Minibinder mutations against a bacterial DUF488 domain-containing protein

The target is a bacterial DUF488 domain-containing protein.

Target sequence: MEVVIKRIYSNADAGDGARVLIDRLWPRGVRKEAAEIDLWLKSAAPSPELRTRWHADPAGHEPEHFAAFAAAYREELSQGEARDAVDQLVQLARNSKRLTLLYASRNETTNHAMVLRDAVLQRAAESGAELFSENLA

Starting binder sequence: NEEEEEEEIEEALLQRIRENPIKAMESFSLDEFNMAFDALKKLSPEEAKEFYEMFKKALKKVKNPKAKKRIKILIYMLQSKLENQ

Backbone model:
Amino acid sequence: MEVVIKRIYSNADAGDGARVLIDRLWPRGVRKEAAEIDLWLKSAAPSPELRTRWHADPAGHEPEHFAAFAAAYREELSQGEARDAVDQLVQLARNSKRLTLLYASRNETTNHAMVLRDAVLQRAAESGAELFSENLA
Amino acid sequence: NEEEEEEEIEEALLQRIRENPIKAMESFSLDEFNMAFDALKKLSPEEAKEFYEMFKKALKKVKNPKAKKRIKILIYMLQSKLENQ
């Protein structure tokens, strides 16, 4: 399985596999009828509170500030609806040649999509190990 | 009454799926598909299993690539839900 991130404004490619939008708000300038999105999974996006806090920080993309955001987001992804969303993404990734996580943010190197991608990959690895352990117990 | 309106819409979408799952997946807008996805996720295990079996049968017959992909997404979600019960 392969999990990648891609701006929604980039052209869709047949090799993108499952195309999932992981922003809470619909991207500006994209018509829903024309969008090539298989699923809009809002529950995978940062909470409204966390998103507001991150957007209010003018230095949010600085390493320490982004690290704090990423830690908070990872914590959200470990429980509740966000945890369920990560599990859904893992299932899509395991059953697709590629899972492409779509986002609107202009910053392609410090964004929530890269944090989510790593969380999905980590959960997929843990799920495999966890399943093996449950079979032995 | 936003909650009541949403619930009514969700029930109508599930009914359209029951009537013809392939046609529903072909015709649903992205918003309708997302609402159906969320509605199916909230179902009881018994109801979820009914839809799961329905989609498994539909997958064998579906020709339209978009509908096929949507049906697979729903199967994987329902399978995960039922396995985590």

All structures and binding outcomes here are computed predictions, not laboratory measurements.

Trial 1 makes F33H and M77A in the starting binder, the first incumbent. F33 packs against target L39, and M77 grazes target Q88. Predicted affinity annotation: a decline from the incumbent. H33 only brushes target D38 and L39, and A77 has no steady contact. Losing hydrophobic surface probably costs some packing, and both mutations are dropped.

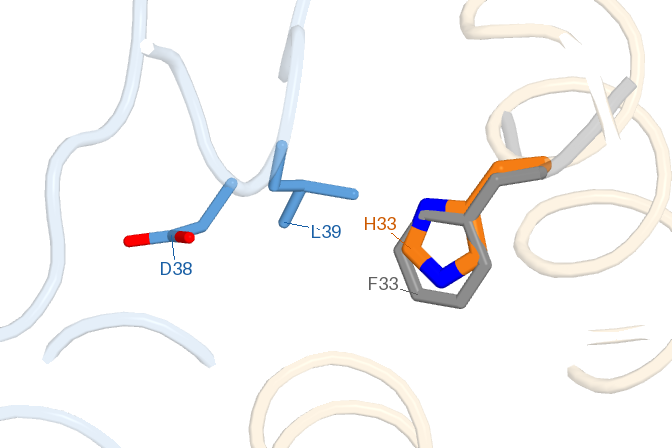
F33H beside target D38 and L39, with the old side chain gray, the new one orange and target residues blue. These views use one predicted model apiece and draw its polar contacts as dashes; the text goes by what most predictions agree on, which may be fewer bonds.

Trial 2 makes L30F and F37Y. L30 rests on target W26 and I37, and F37 on target L39 and Q88. Incorporating the pair is predicted to boost affinity. F30 adds target K32 and W40 to its contacts, while Y37 packs on target L39 and L41 and hydrogen bonds to Q88. A broader ring at 30 and a hydroxyl at 37 may each contribute. Both are carried forward.

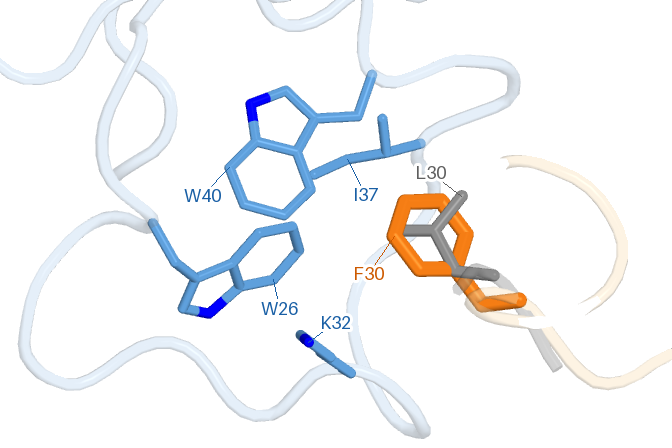
L30F with target W26, K32, I37 and W40.

Trial 3 makes Y37M and S80A. Y37 spans target L39, L41 and Q88, and S80 lies lightly against target D87, Q88 and Q91. The change seems to hurt predicted binding badly. M37 keeps only target L39, while A80 packs on target Q91. The missing ring and hydrogen bond at 37 are the likelier cause.

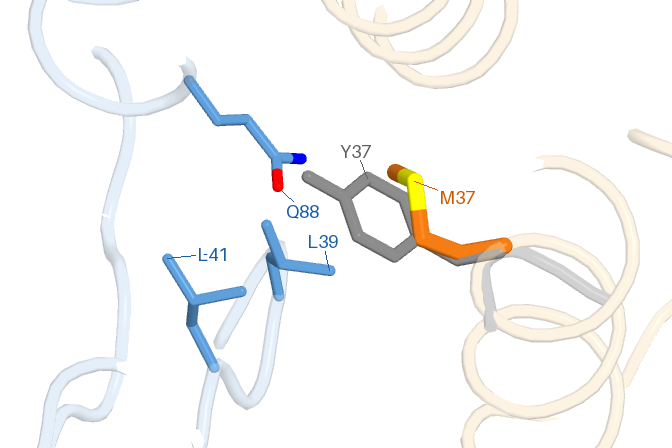
Y37M with target L39, L41 and Q88.

Trial 4 makes F30W, N34R, K41P and L59Q. F30 sits among target W26, K32, I37 and W40, and N34 hydrogen bonds to the target W40 backbone. K41 grazes target S43 and Q88, and L59 packs on target L136. With these mutations, the complex is expected to form far less readily. The binder shifts, W30 trades target W40 for D38, and R34 loses the backbone bond and approaches the like charge of target K42. P41 and Q59 have no steady contact. Charge repulsion and a proline within a helix are both plausible causes.

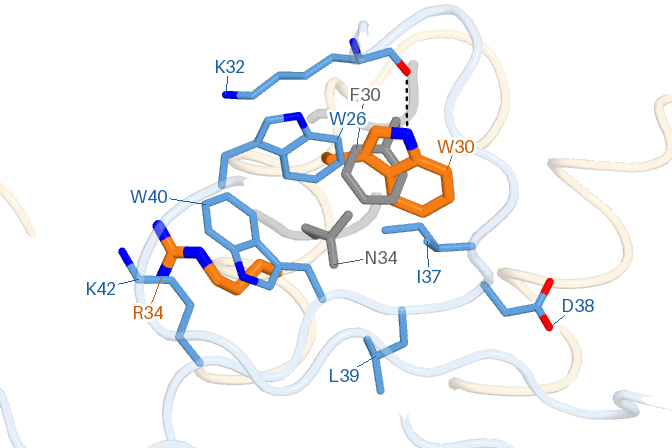
F30W and N34R with target W26, K32, I37, D38, W40 and K42.

Trial 5 makes D31N, F33Y, N34T and K56P. D31 forms a salt bridge with target K32, and N34 bonds to the target W40 backbone. F33 skims target D38 and L39, and K56 skims target E134. The variant's computed affinity is lower than the incumbent's. N31 offers target K32 only a neutral hydrogen bond, and T34 hardly reaches target W40. Y33 behaves like F33, and P56 has no steady contact. The weakened polar contacts may explain the decline, as may another helix proline.

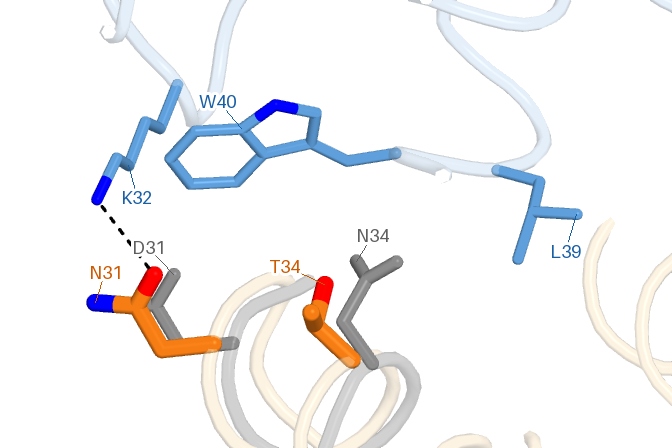
D31N and N34T with target K32, L39 and W40.

Trial 6 makes D31N, F33L, K68M and K69E. D31 pairs with target K32, F33 skims target D38 and L39, and K68 has no steady partner. K69 forms a salt bridge with target D38 and a hydrogen bond to the target G17 backbone. Predicted affinity annotation: a steep decline from the incumbent. The binder has no reliable placement, so its contacts cannot be read. A reasonable guess is that E69 repels target D38 while N31 removes the other salt bridge.

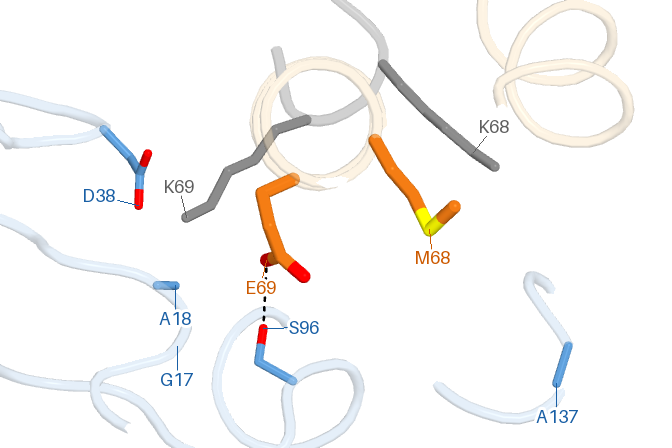
K69E and K68M with target G17, A18, D38 and S96.

Trial 7 makes L59Q and M77F. L59 lies against target L136, and M77 against target Q88. Incorporating them is predicted to reduce affinity sharply. F77 still packs on target Q88, but Q59 and binder Y76 both lose target L136. That lost hydrophobic contact may matter, or either mutation may disturb the packing of the binder's own helices.

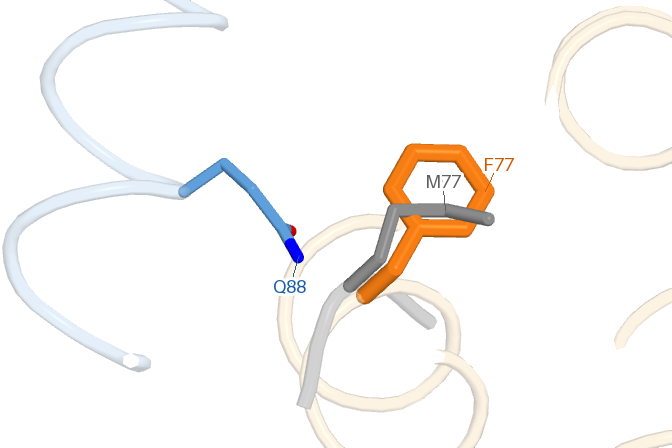
M77F with target Q88.

Trial 8 makes Q79E and E83A. Q79 brushes target Q91 and F132, and E83 brushes target F132. The change seems to help predicted binding. E79 hydrogen bonds to target Q91, while A83 has no steady contact. A carboxylate is a good acceptor for a glutamine amide, and removing E83 may avoid crowding negative charges on adjacent helical turns. Both mutations join the incumbent.

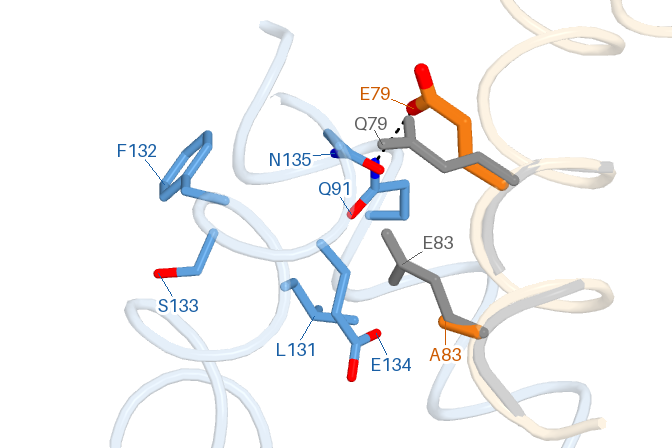
Q79E and E83A with target Q91 and F132.

Trial 9 makes S29K, F30Y, K69Q and N84I. S29 has no steady partner, F30 occupies the patch around target W26 and W40, K69 holds target G17 and D38, and N84 hydrogen bonds to target D87. If the binder takes these mutations, its complex is expected to form much less readily. The binder shifts and Y30 moves to target A35, E36 and I37, away from both tryptophans. Q69 loses its salt bridge and backbone bond, and K29 and I84 make no lasting contact. Binder D31 also loses its salt bridge, so the damage probably has several sources.

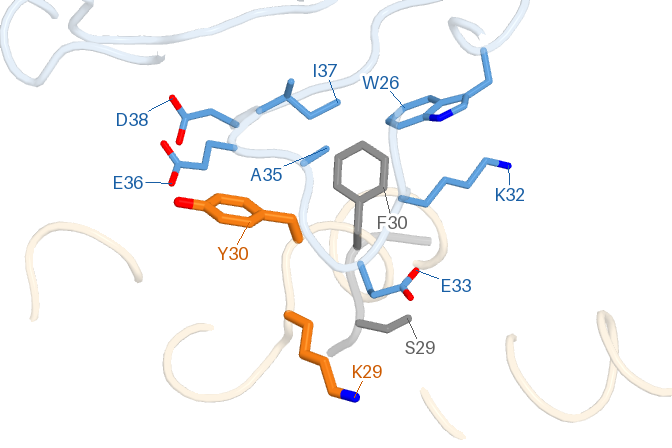
F30Y and S29K with target W26, K32, A35, E36 and I37.

Trial 10 makes F30I, F33S, I73L and Y76W. F30 packs on target W26, K32, I37 and W40, and Y76 on target Q91, L92 and N95. F33 and I73 lightly touch target D38 and L39, with I73 also near target L92. The variant's modelled affinity is far below the incumbent's. The binder shifts, although I30 keeps the same partners. S33 loses contact, L73 packs on target D38, and W76 loses target Q91. Altered side-chain shapes may spoil the fit, but the contacts single out no cause.

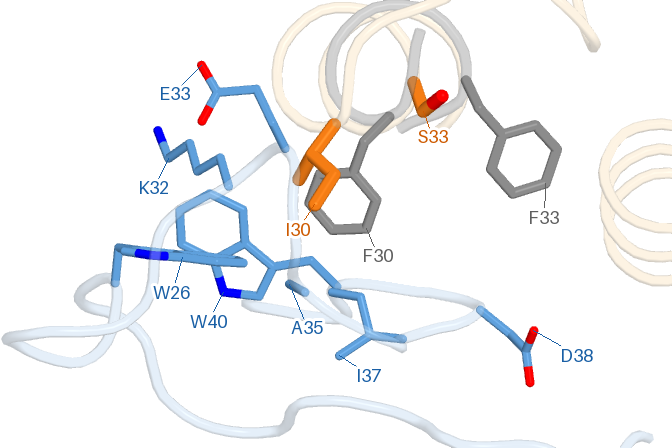
F30I and F33S with target W26, K32, I37, D38 and W40.

Trial 11 makes F30M, N34Q, Y76E and E79R. F30 and N34 both engage target W40, Y76 covers target Q91, L92 and N95, and E79 bonds to target Q91. Predicted affinity annotation: a large decline from the incumbent. M30 and Q34 preserve their predecessors' contacts. E76 hydrogen bonds to target N95 but leaves L92, and R79 loses target Q91. The trouble more likely lies at 76 and 79, where hydrophobic cover and an acceptor disappear.

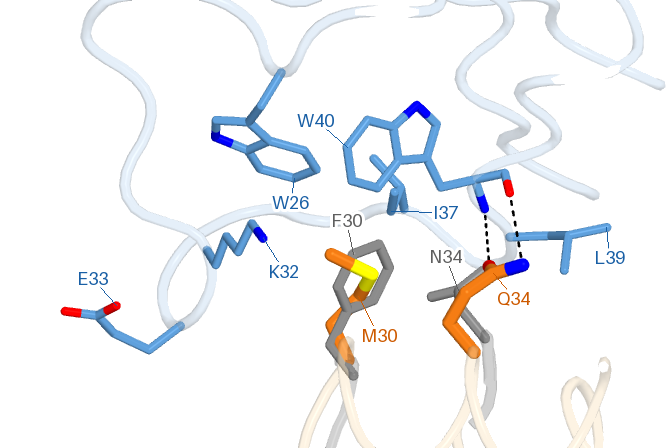
F30M and N34Q with target W26, K32, I37 and W40.

Trial 12 makes Y37I and N84M. Y37 packs on target L39 and L41 and bonds to Q88, and N84 bonds to target D87. Incorporating the pair is predicted to reduce affinity greatly. I37 scarcely reaches target L39, M84 has no steady contact, and binder N34 loses target W40. A short, branched side chain probably cannot span the surface that tyrosine covers, and neither replacement restores the hydrogen bonds.

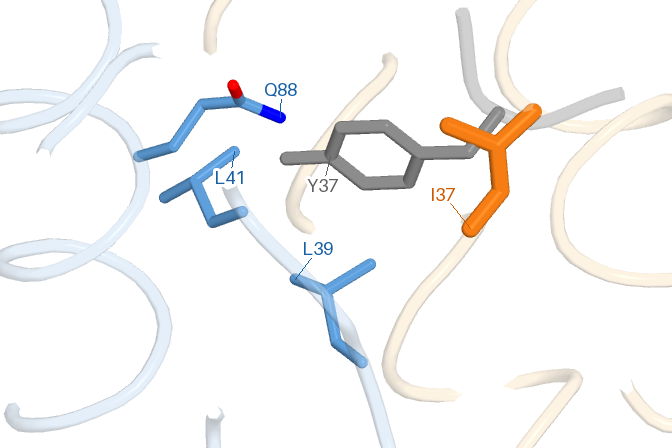
Y37I with target L39, L41 and Q88.

Trial 13 makes Y37R, K41P, K69N and S80A. Y37 engages target L39, L41 and Q88, K41 grazes target L41, S43 and Q88, K69 holds target G17 and D38, and S80 packs on target Q88. The change seems to hurt predicted binding severely. No dependable bound arrangement emerges. Putting a charge against the target's leucines, removing the lysine and interrupting a helix with proline could each contribute.

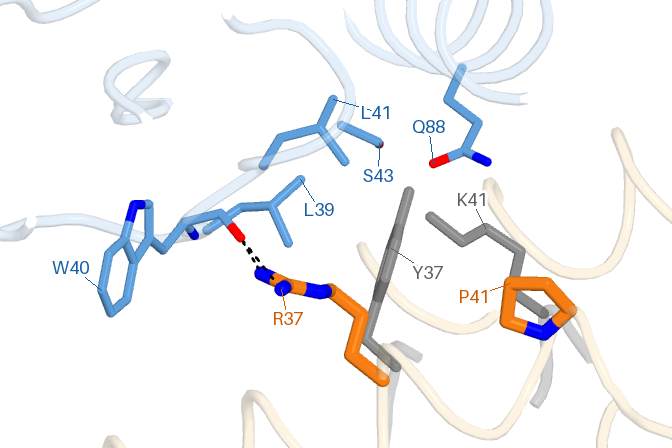
Y37R and K41P with target L39, L41, S43 and Q88.

Trial 14 makes N1S, F33Y, K41T and K49R. N1 and K49 have no steady target contact. F33 skims target D38 and L39, and K41 skims target L41, S43 and Q88. With these mutations, the complex is expected to form more readily. S1 and R49 remain without partners, Y33 keeps the same light contacts, and T41 only brushes target Q88. Binder Y37 now also packs on target Q88, but the contacts otherwise do little to explain the gain. All four are carried forward.

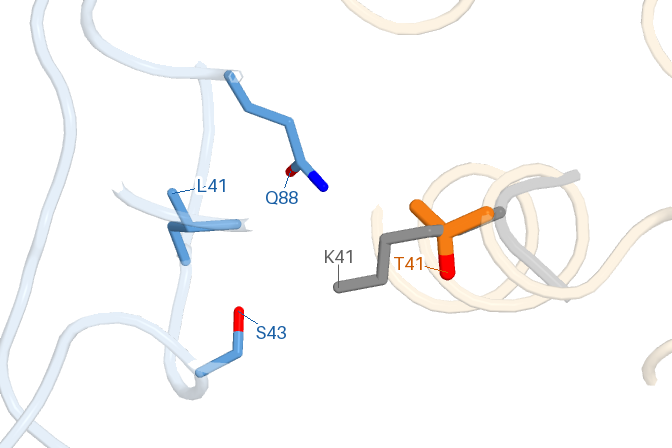
K41T with target L41, S43 and Q88.

Trial 15 makes I73V and M77L. I73 packs on target D38, and M77 on target Q88. The variant's predicted affinity is much lower than the incumbent's. V73 contacts target L92 instead of D38, while L77 keeps target Q88 and adds a hydrogen bond through its own backbone. These small contact changes do not account for so large a drop.

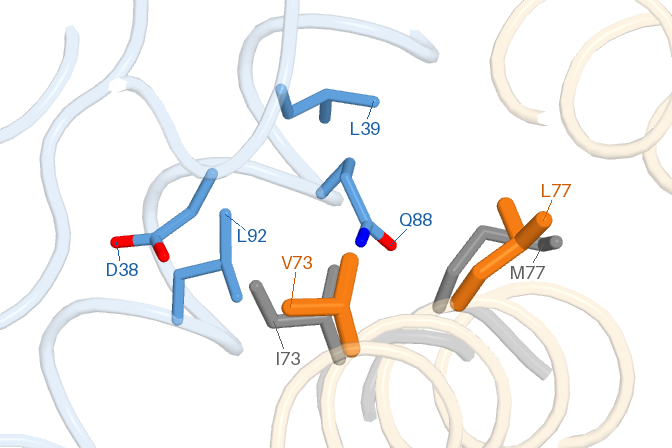
I73V and M77L with target D38, L39, Q88 and L92.

Trial 16 makes F30M, N34A, Y37F and Y76L. F30 contacts target W26, K32, I37 and W40, N34 bonds to the target W40 backbone, Y37 bonds to target Q88, and Y76 covers target L92 and N95. Predicted affinity annotation: a decline from the incumbent. M30 retains only target W26 and I37. A34 and F37 still pack but lose their hydrogen bonds, and L76 trades target L92 for Q91. Keeping a ring at 37 may be why the loss is milder than in the other trials that replace Y37.

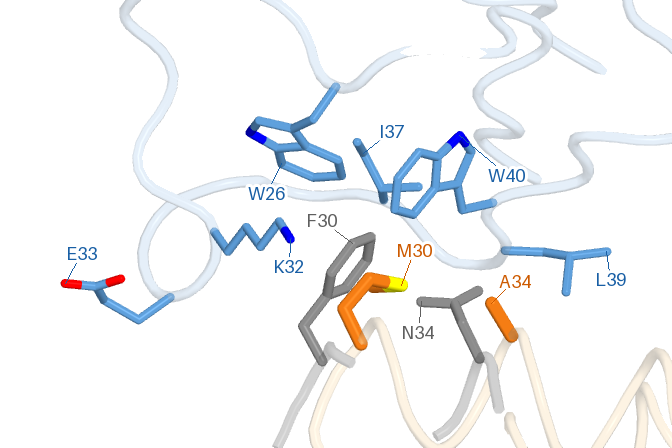
F30M and N34A with target W26, K32, I37 and W40.

Trial 17 makes K69R and Y76H. K69 bonds to the target G17 backbone and pairs with target D38, and Y76 packs on target L92 and N95. Incorporating them is predicted to reduce affinity. R69 reproduces the lysine's contacts, whereas H76 keeps only target N95. The smaller, more polar ring at 76 is therefore the likelier cause.

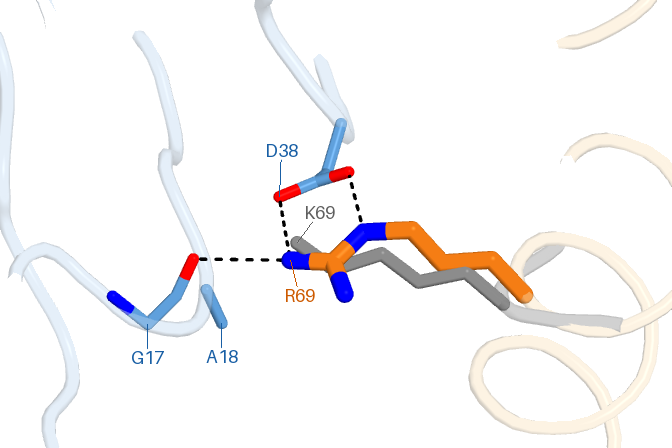
K69R with target G17, A18 and D38.

The best design is the incumbent from trial 14, carrying N1S, L30F, F33Y, F37Y, K41T, K49R, Q79E and E83A. It is predicted to bind far better than the starting binder, with a confidently modelled interface.

Final binder sequence: SEEEEEEEIEEALLQRIRENPIKAMESFSFDEYNMAYDALTKLSPEEAREFYEMFKKALKKVKNPKAKKRIKILIYMLESKLANQ

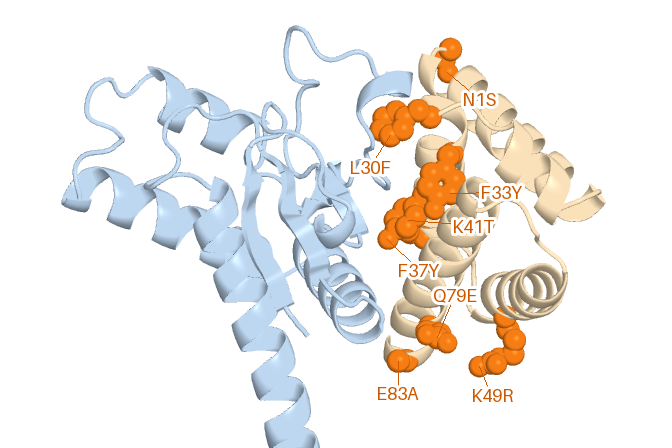
The final complex, with the target pale blue, the binder pale orange and side chains that differ from the start as orange spheres.

The predictions favor an interface carried by the binder's third and fifth helices, though every trial combines mutations and individual preferences are inferred. On the third helix, they favor phenylalanine at 30 against target W26, K32, I37 and W40, and tyrosine at 37 to cover target L39 and L41 while bonding to Q88. An acid at 31 pairs with target K32, and an amide at 34 bonds to the target W40 backbone.

On the fifth helix, they favor a positive side chain at 69 for target D38 and the G17 backbone, and tyrosine at 76 over target L92 and N95. Binder I73 and M77 supply packing against target D38 and Q88, with S80 against target Q88 and Q91. Binder E79 and N84 provide hydrogen bonds to target Q91 and D87.

The predictions disfavor variants that remove the aromatic rings at 30, 37 or 76, or enlarge the one at 30. They also argue against neutralizing or reversing the charge at 69, placing a positive charge at 34 near target K42, replacing binder L59 with glutamine, and putting proline inside the helices. Even conservative swaps at 73 and 77, made together, carry a large predicted cost.